Interviewer: What is the target?

Designer: A bacterial acyl carrier protein, the small protein that carries growing fatty acid chains.

Interviewer: Here are the starting sequences, each numbered sequentially, without an antibody numbering scheme.

Target: MELDKIREIVARVLNLDIEDVTPDKSFGEDLDADSLDIAEIVIAIEDEFGITVPDEALEKVVTVQDACDLLALVK

Nanobody binder: QVQLQESGGGLVQPGGSLRLSCAASGSTSGILLMGWYRQAPGKQRELVAAIFSFGSTDYADSVKGRFTISRDNAKNTVYLQMNSLKPEDTAVYYCTALTRRSAEPYWGQGTQVTVSS

The predicted pose of the binder on its target:
Amino acid sequence: MELDKIREIVARVLNLDIEDVTPDKSFGEDLDADSLDIAEIVIAIEDEFGITVPDEALEKVVTVQDACDLLALVK
Amino acid sequence: QVQLQESGGGLVQPGGSLRLSCAASGSTSGILLMGWYRQAPGKQRELVAAIFSFGSTDYADSVKGRFTISRDNAKNTVYLQMNSLKPEDTAVYYCTALTRRSAEPYWGQGTQVTVSS
Repeated sequence: MELDKIREIVARVLNLDIEDVTPDKSFGEDLDADSLDIAEIVIAIEDEFGITVPDEALEKVVTVQDACDLLALVK
Repeated sequence: QVQLQESGGGLVQPGGSLRLSCAASGSTSGILLMGWYRQAPGKQRELVAAIFSFGSTDYADSVKGRFTISRDNAKNTVYLQMNSLKPEDTAVYYCTALTRRSAEPYWGQGTQVTVSS
């Protein structure tokens, strides 16, 4: 499932338990990710799903659900 | 195969200014983000400032209003202008670059910034 794969990516990059990575979590406020972490997550999503995320869409990624929504924008 | 070269560190009195530079060389196509992290003795490495290829910037709260990150696209070089320096800014400052061609960021060797009377 695409959501579960994205949650796995986020958990790996941020070194979290996957159970803590839910769609409503904010990368910055809830998961303590900085801009480098978020960029790493987006690149990992690009590689996993074979997509390229537009730069403007990366600016709008705030929550785990926003990262999932990247798949709808480009595929 | 990105090499990062920092320069501009040194010793400065409180209230002083320094300007750090980081030049990227090698396989620099696809750099999405360049930035600066710092690590003081006994502390974890922390974000100072980052700039995306599309121009957006991010700053740690502790440096907002005092530090400015900028980029020279032609030289693949980022700068950190550090004003109103405080003793708590003392750290090794590391340049980083993240490319779309690698899952992991590249890191420079670090430059020491010391703010002391």

Where is the site?

Designer: It is mostly helical, spanning parts of target D34 to E59, with greasy L36, I43 and L58 among many acidic residues. All structures and binding effects here are computed estimates, untested by experiment.

Interviewer: Each design alters the parent, the best binder so far. What happens with S53→Y + R100→S?

Designer: The calculation strongly disfavors it. In the parent, CDR2's S53 only grazes target D55, but CDR3's R100 forms salt bridges with target E46 and D55 and hydrogen-bonds to the V53 backbone. Serine lacks that reach and charge, a plausible cause, though the new complex is too uncertain to interpret.

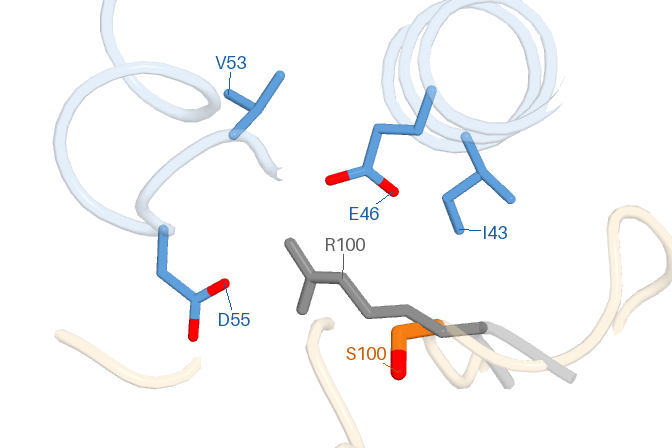
R100→S near target E46, V53 and D55, with the old side chain gray, the new one orange and target residues blue. Dashes in these pictures mark polar contacts in a single prediction; the text goes by what most predictions agree on, which may be fewer bonds.

Interviewer: And L32→W + L98→Y?

Designer: Binding is predicted to weaken greatly. CDR1's L32 rests against target I43 and L58, while CDR3's L98 covers L36, A39, E40 and I43. Bulky rings may crowd these spots, but no reliable arrangement emerges to show it.

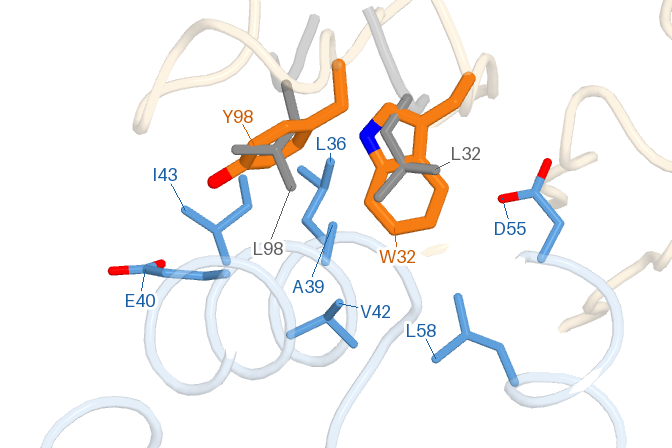
L32→W and L98→Y near target L36, A39, I43 and L58.

Interviewer: What about L33→V + P105→L?

Designer: It is about level by the score, so the parent stays. In CDR1, the shorter valine keeps target L36 but loses S35. In CDR3, leucine only skims L36 and E40, where proline sat snugly. Several contacts with target L58 also disappear, perhaps offset by binder A103 reaching I43.

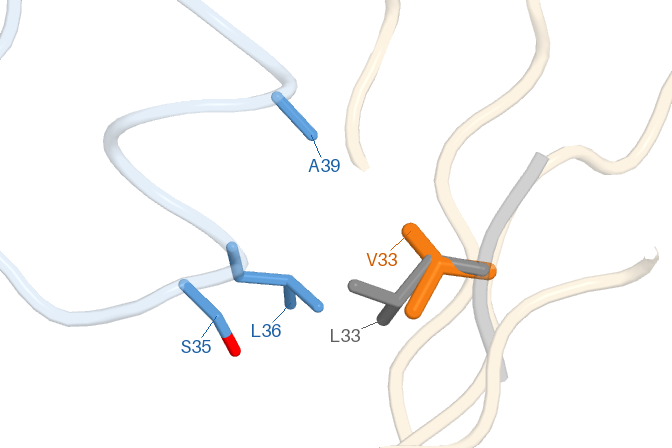
L33→V beside target S35, L36 and A39.

Interviewer: How does R100→P + P105→M fare?

Designer: It is far inferior by the score, with no trustworthy binding geometry. Proline cannot replace arginine's salt bridges, and methionine removes the rigid ring lying against target L36 and E40. Either could unsettle CDR3.

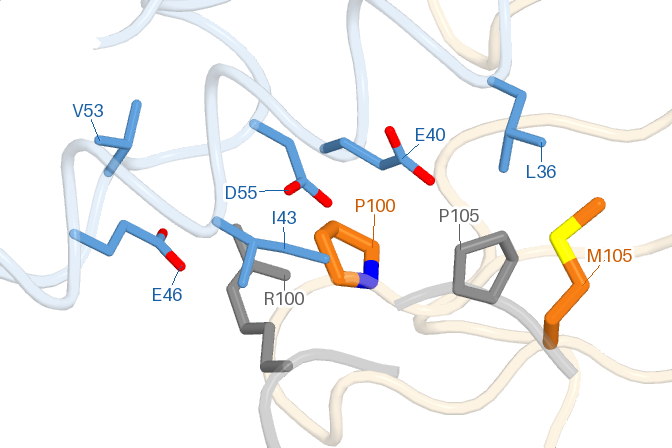
R100→P and P105→M near target L36, E40, E46 and D55.

Interviewer: T28→V + E104→V?

Designer: Predicted binding is essentially unchanged. Position 28 in CDR1 makes no lasting contact with either side chain, and 104 in CDR3 only brushes target E40 before and after. Both seem peripheral.

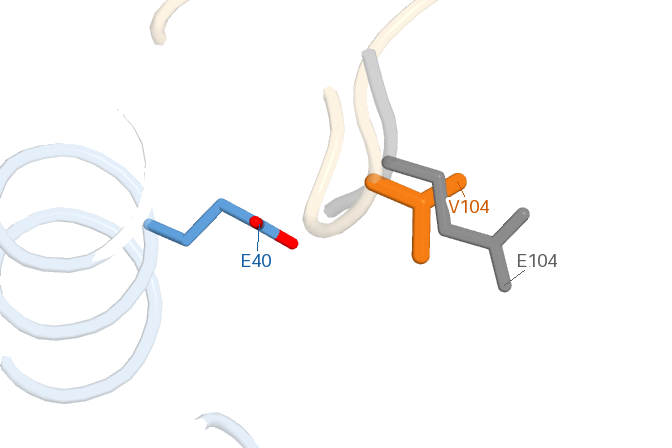
E104→V beside target E40.

Interviewer: What about F52→L + S56→L, both in CDR2?

Designer: The calculation disfavors it. Position 52 trades target L58 for I38 and A39, keeping S35. Leucine at 56 has no hydroxyl to maintain serine's hydrogen bond to target E59, and framework Y37 loses its bond to D34. Those polar losses may outweigh the new contacts.

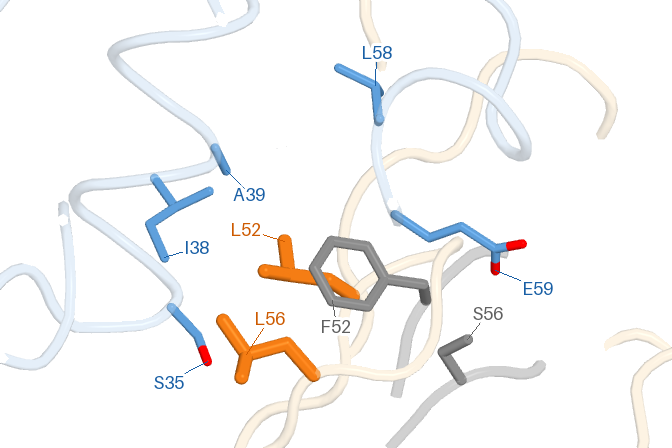
F52→L and S56→L near target S35, I38, A39 and E59.

Interviewer: And L98→I + A103→V in CDR3?

Designer: The calculation has no real preference. Isoleucine covers the same target residues as leucine, fitting for a similarly sized greasy side chain. V103 skirts more of the helix than alanine, from E40 to D47, but only lightly.

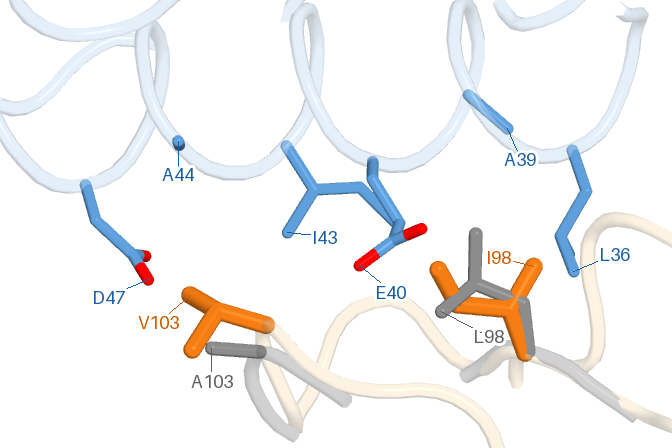
L98→I and A103→V along target L36, E40, I43 and D47.

Interviewer: What comes of G30→S + S102→Y?

Designer: It roughly ties the parent by the score. Position 30 in CDR1 stays off the target. In CDR3, serine's faint contact with target I43 vanishes, and tyrosine finds no stable partner.

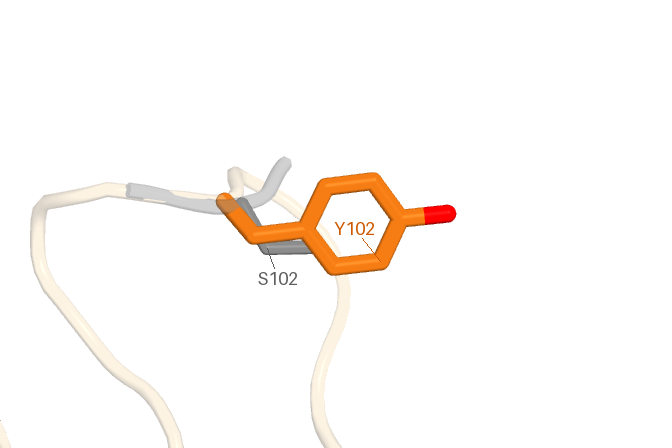
S102→Y, with no target residue close enough to draw.

Interviewer: L32→R + A103→Y?

Designer: This pair is predicted to diminish binding. Arginine puts a charge where leucine met greasy target I43 and L58, and tyrosine adds bulk where alanine just reached E40. The modeled placement is unreliable, so the cause stays open.

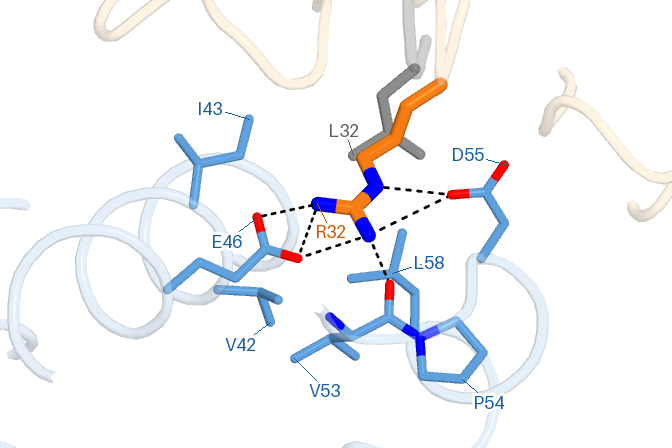
L32→R near target I43, E46, D55 and L58.

Interviewer: How about F54→L + S102→E?

Designer: Little difference in binding is predicted. In CDR2, L54 keeps phenylalanine's contacts with target D55 and E59 and swaps L58 for E56. E102, like serine, hardly reaches target I43.

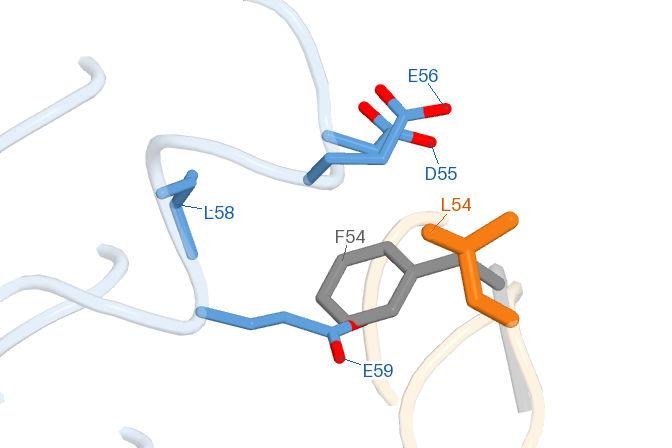
F54→L beside target D55, E56, L58 and E59.

Interviewer: And L32→I + F54→I?

Designer: Again the calculation is neutral. Both positions lose target L58, while I32 retains I43 and I54 lies along D55, E56 and E59. Binder S53 gains a hydrogen bond to D55, possibly compensating.

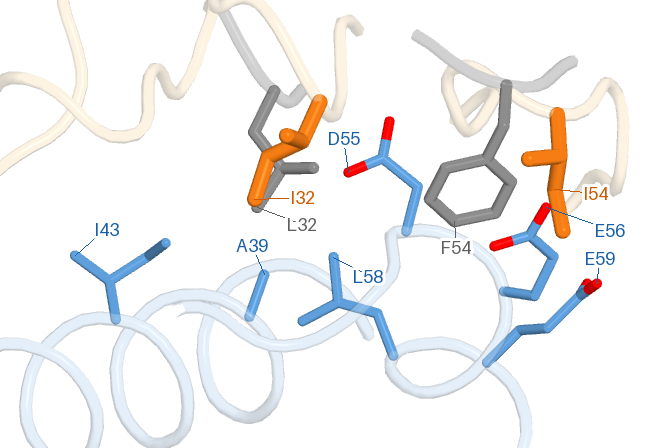
L32→I and F54→I near target I43, D55, L58 and E59.

Interviewer: What if F52→L + S102→Y are combined?

Designer: By the score, it is comparable to the parent, which is still the starting design. L52 keeps target L58 but loses S35, and Y102 again makes no lasting contact. Since leucine at 52 is tolerated here, S56→L becomes the likelier liability in the earlier pair.

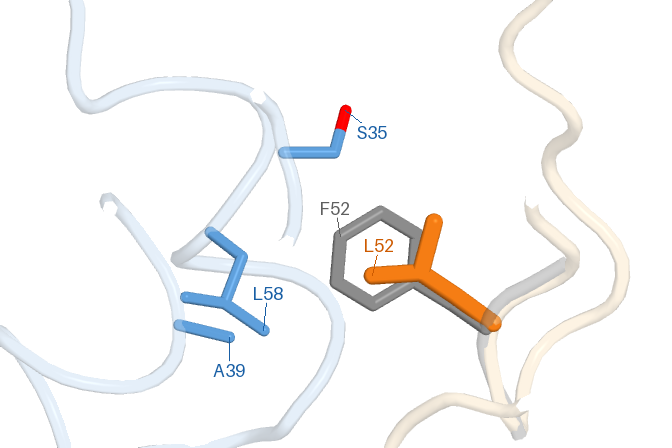
F52→L near target S35, A39 and L58.

Interviewer: What does F52→W + E104→G do?

Designer: It is predicted to strengthen binding and becomes the parent. Phenylalanine met target S35 and L58, whereas the broader tryptophan covers S35, I38 and A39. Binder L32 and L33 also reach A39. Glycine removes a negative charge that grazed target E40. Closer packing and reduced repulsion could both contribute, and this pair cannot separate them.

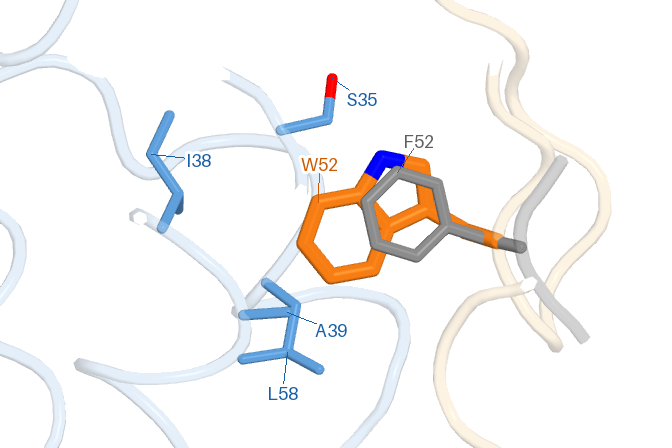
F52→W beside target S35, I38, A39 and L58.

Interviewer: From there, F54→Y + T96→R?

Designer: The calculation disfavors it heavily. Y54 trades target L58 for E56. In CDR3, T96 only brushed target L36, while arginine presses against it and forms a salt bridge with E40. Yet binder L33 loses S35 and A39, and L32 loses A39. The long arginine may displace neighboring contacts, so a new salt bridge is no guarantee.

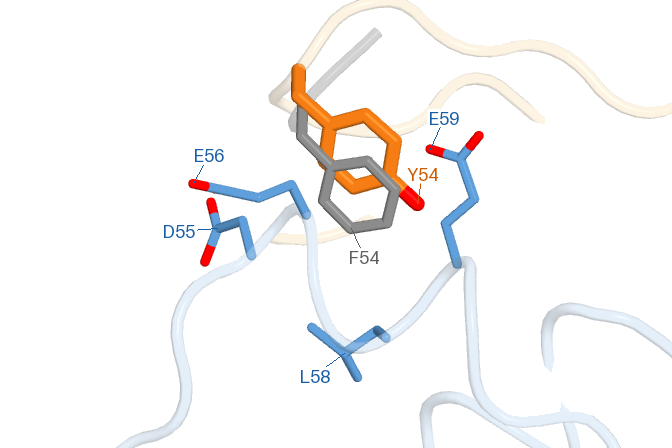
F54→Y beside target D55, E56, L58 and E59.

Interviewer: What about L32→I + L33→E?

Designer: A large drop in binding is predicted. I32 keeps target A39 and I43 but loses L58. E33 hydrogen-bonds to target S35 but gives up L36 and A39, and framework W107 loses L36 too. Isoleucine at 32 is tolerated in an earlier pair, so I suspect the glutamate, which replaces greasy contact with negative charge on an acidic target.

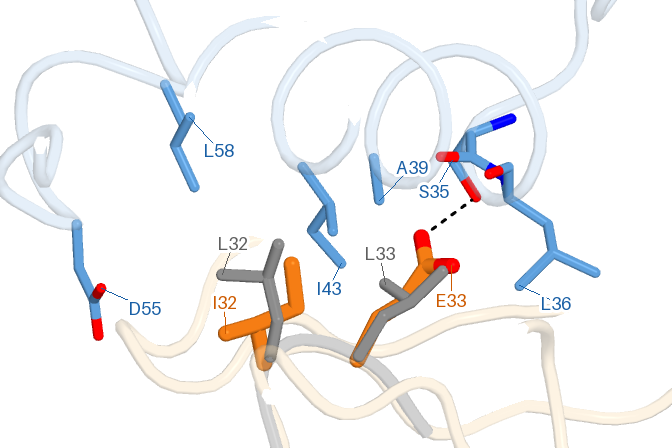
L32→I and L33→E near target S35, L36, A39 and I43.

Interviewer: And F54→Y + L98→R?

Designer: This design is superior by the score, and both changes carry forward. Y54 keeps phenylalanine's contacts, adds target E56 and hydrogen-bonds to the E59 backbone. R98 gives up A39, but still lies against L36 and I43 and forms a salt bridge with E40. Arginine suits such mixed surfaces, having a hydrocarbon stem and a charged tip. With Y54 common to both designs, 98 looks a better home for it than 96, though tyrosine may share the credit.

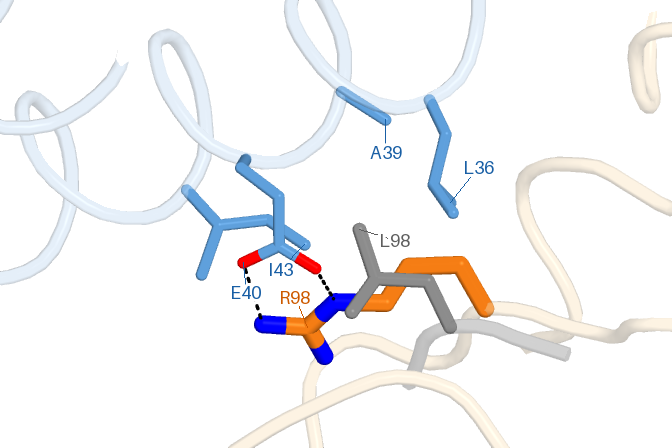
L98→R beside target L36, A39, E40 and I43.

Interviewer: What follows from R98→K + R100→Y?

Designer: Binding is predicted to diminish sharply. Lysine, although positive, retains only target I43, losing L36 and the E40 salt bridge. Tyrosine makes glancing contact with I43, E46 and D55, without R100's salt bridges or backbone bond. Both losses probably matter.

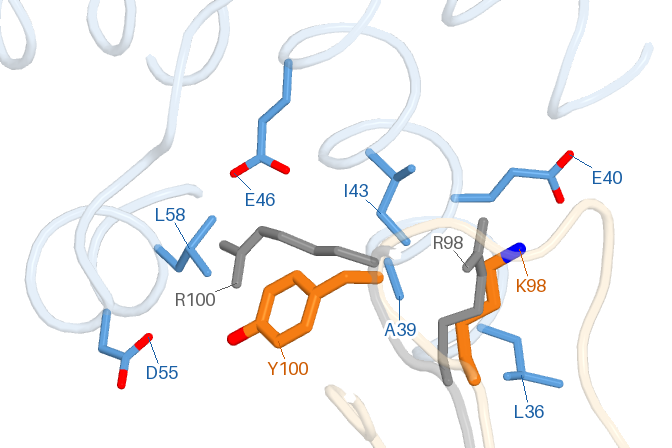
R98→K and R100→Y near target E40, I43, E46 and D55.

Interviewer: And Y54→K + R100→Q?

Designer: It is much inferior by the score. K54 keeps target D55 and E56 but forms no salt bridge, and loses L58 and E59. Neutral Q100 merely skims I43 and E46. Every design replacing R100 fares badly, which suggests it is an anchor, although each carries another change.

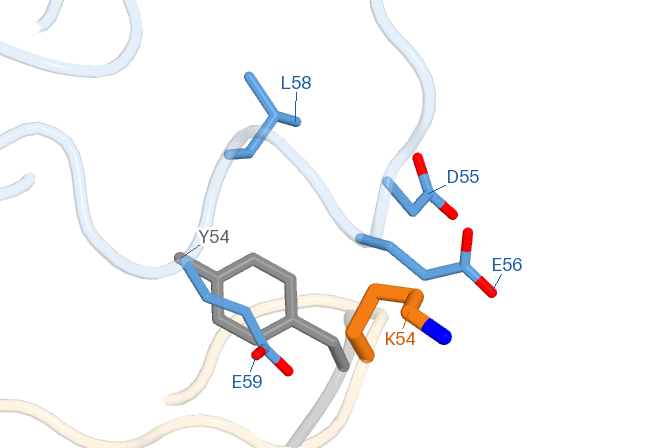
Y54→K beside target D55, E56, L58 and E59.

Interviewer: Which design is best overall?

Designer: The one carrying F52→W + F54→Y + L98→R + E104→G. The calculation favors it greatly over the start, and its interface is confidently modeled.

Final sequence: QVQLQESGGGLVQPGGSLRLSCAASGSTSGILLMGWYRQAPGKQRELVAAIWSYGSTDYADSVKGRFTISRDNAKNTVYLQMNSLKPEDTAVYYCTARTRRSAGPYWGQGTQVTVSS

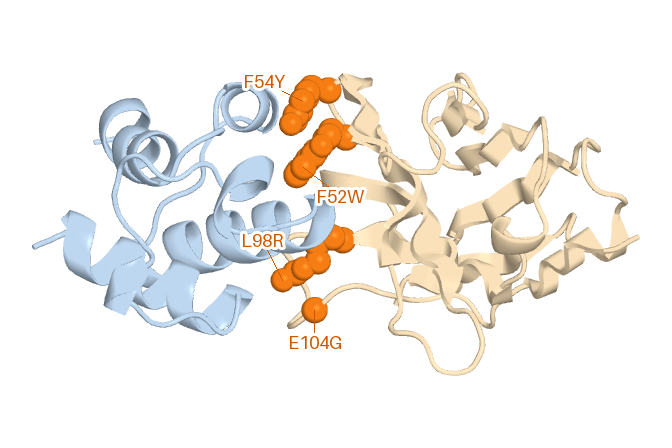
The final complex, with the target pale blue, the binder pale orange and changed side chains as orange spheres.

Interviewer: So what does this target want from a binder?

Designer: The predictions favor greasy contact joined to well-placed positive charge. That means arginine at binder 100 for target E46 and D55, and at 98 for E40. Binder 32 and 33 suit moderate hydrophobic side chains facing target I43, L58 and L36. The best design adds tryptophan at 52 over target I38 and A39, and tyrosine at 54 along D55 to E59. It retains hydrogen bonds from binder Y37 to target D34, S56 to E59 and D58 to S35, while positions 28, 30 and 102 seem tolerant.

Since the changes come in pairs, the cautions are inferences: avoid replacing R100, putting charge at 32 or 33, adding large rings at 32 and 98 together, removing the hydroxyl at 56, or placing arginine at 96.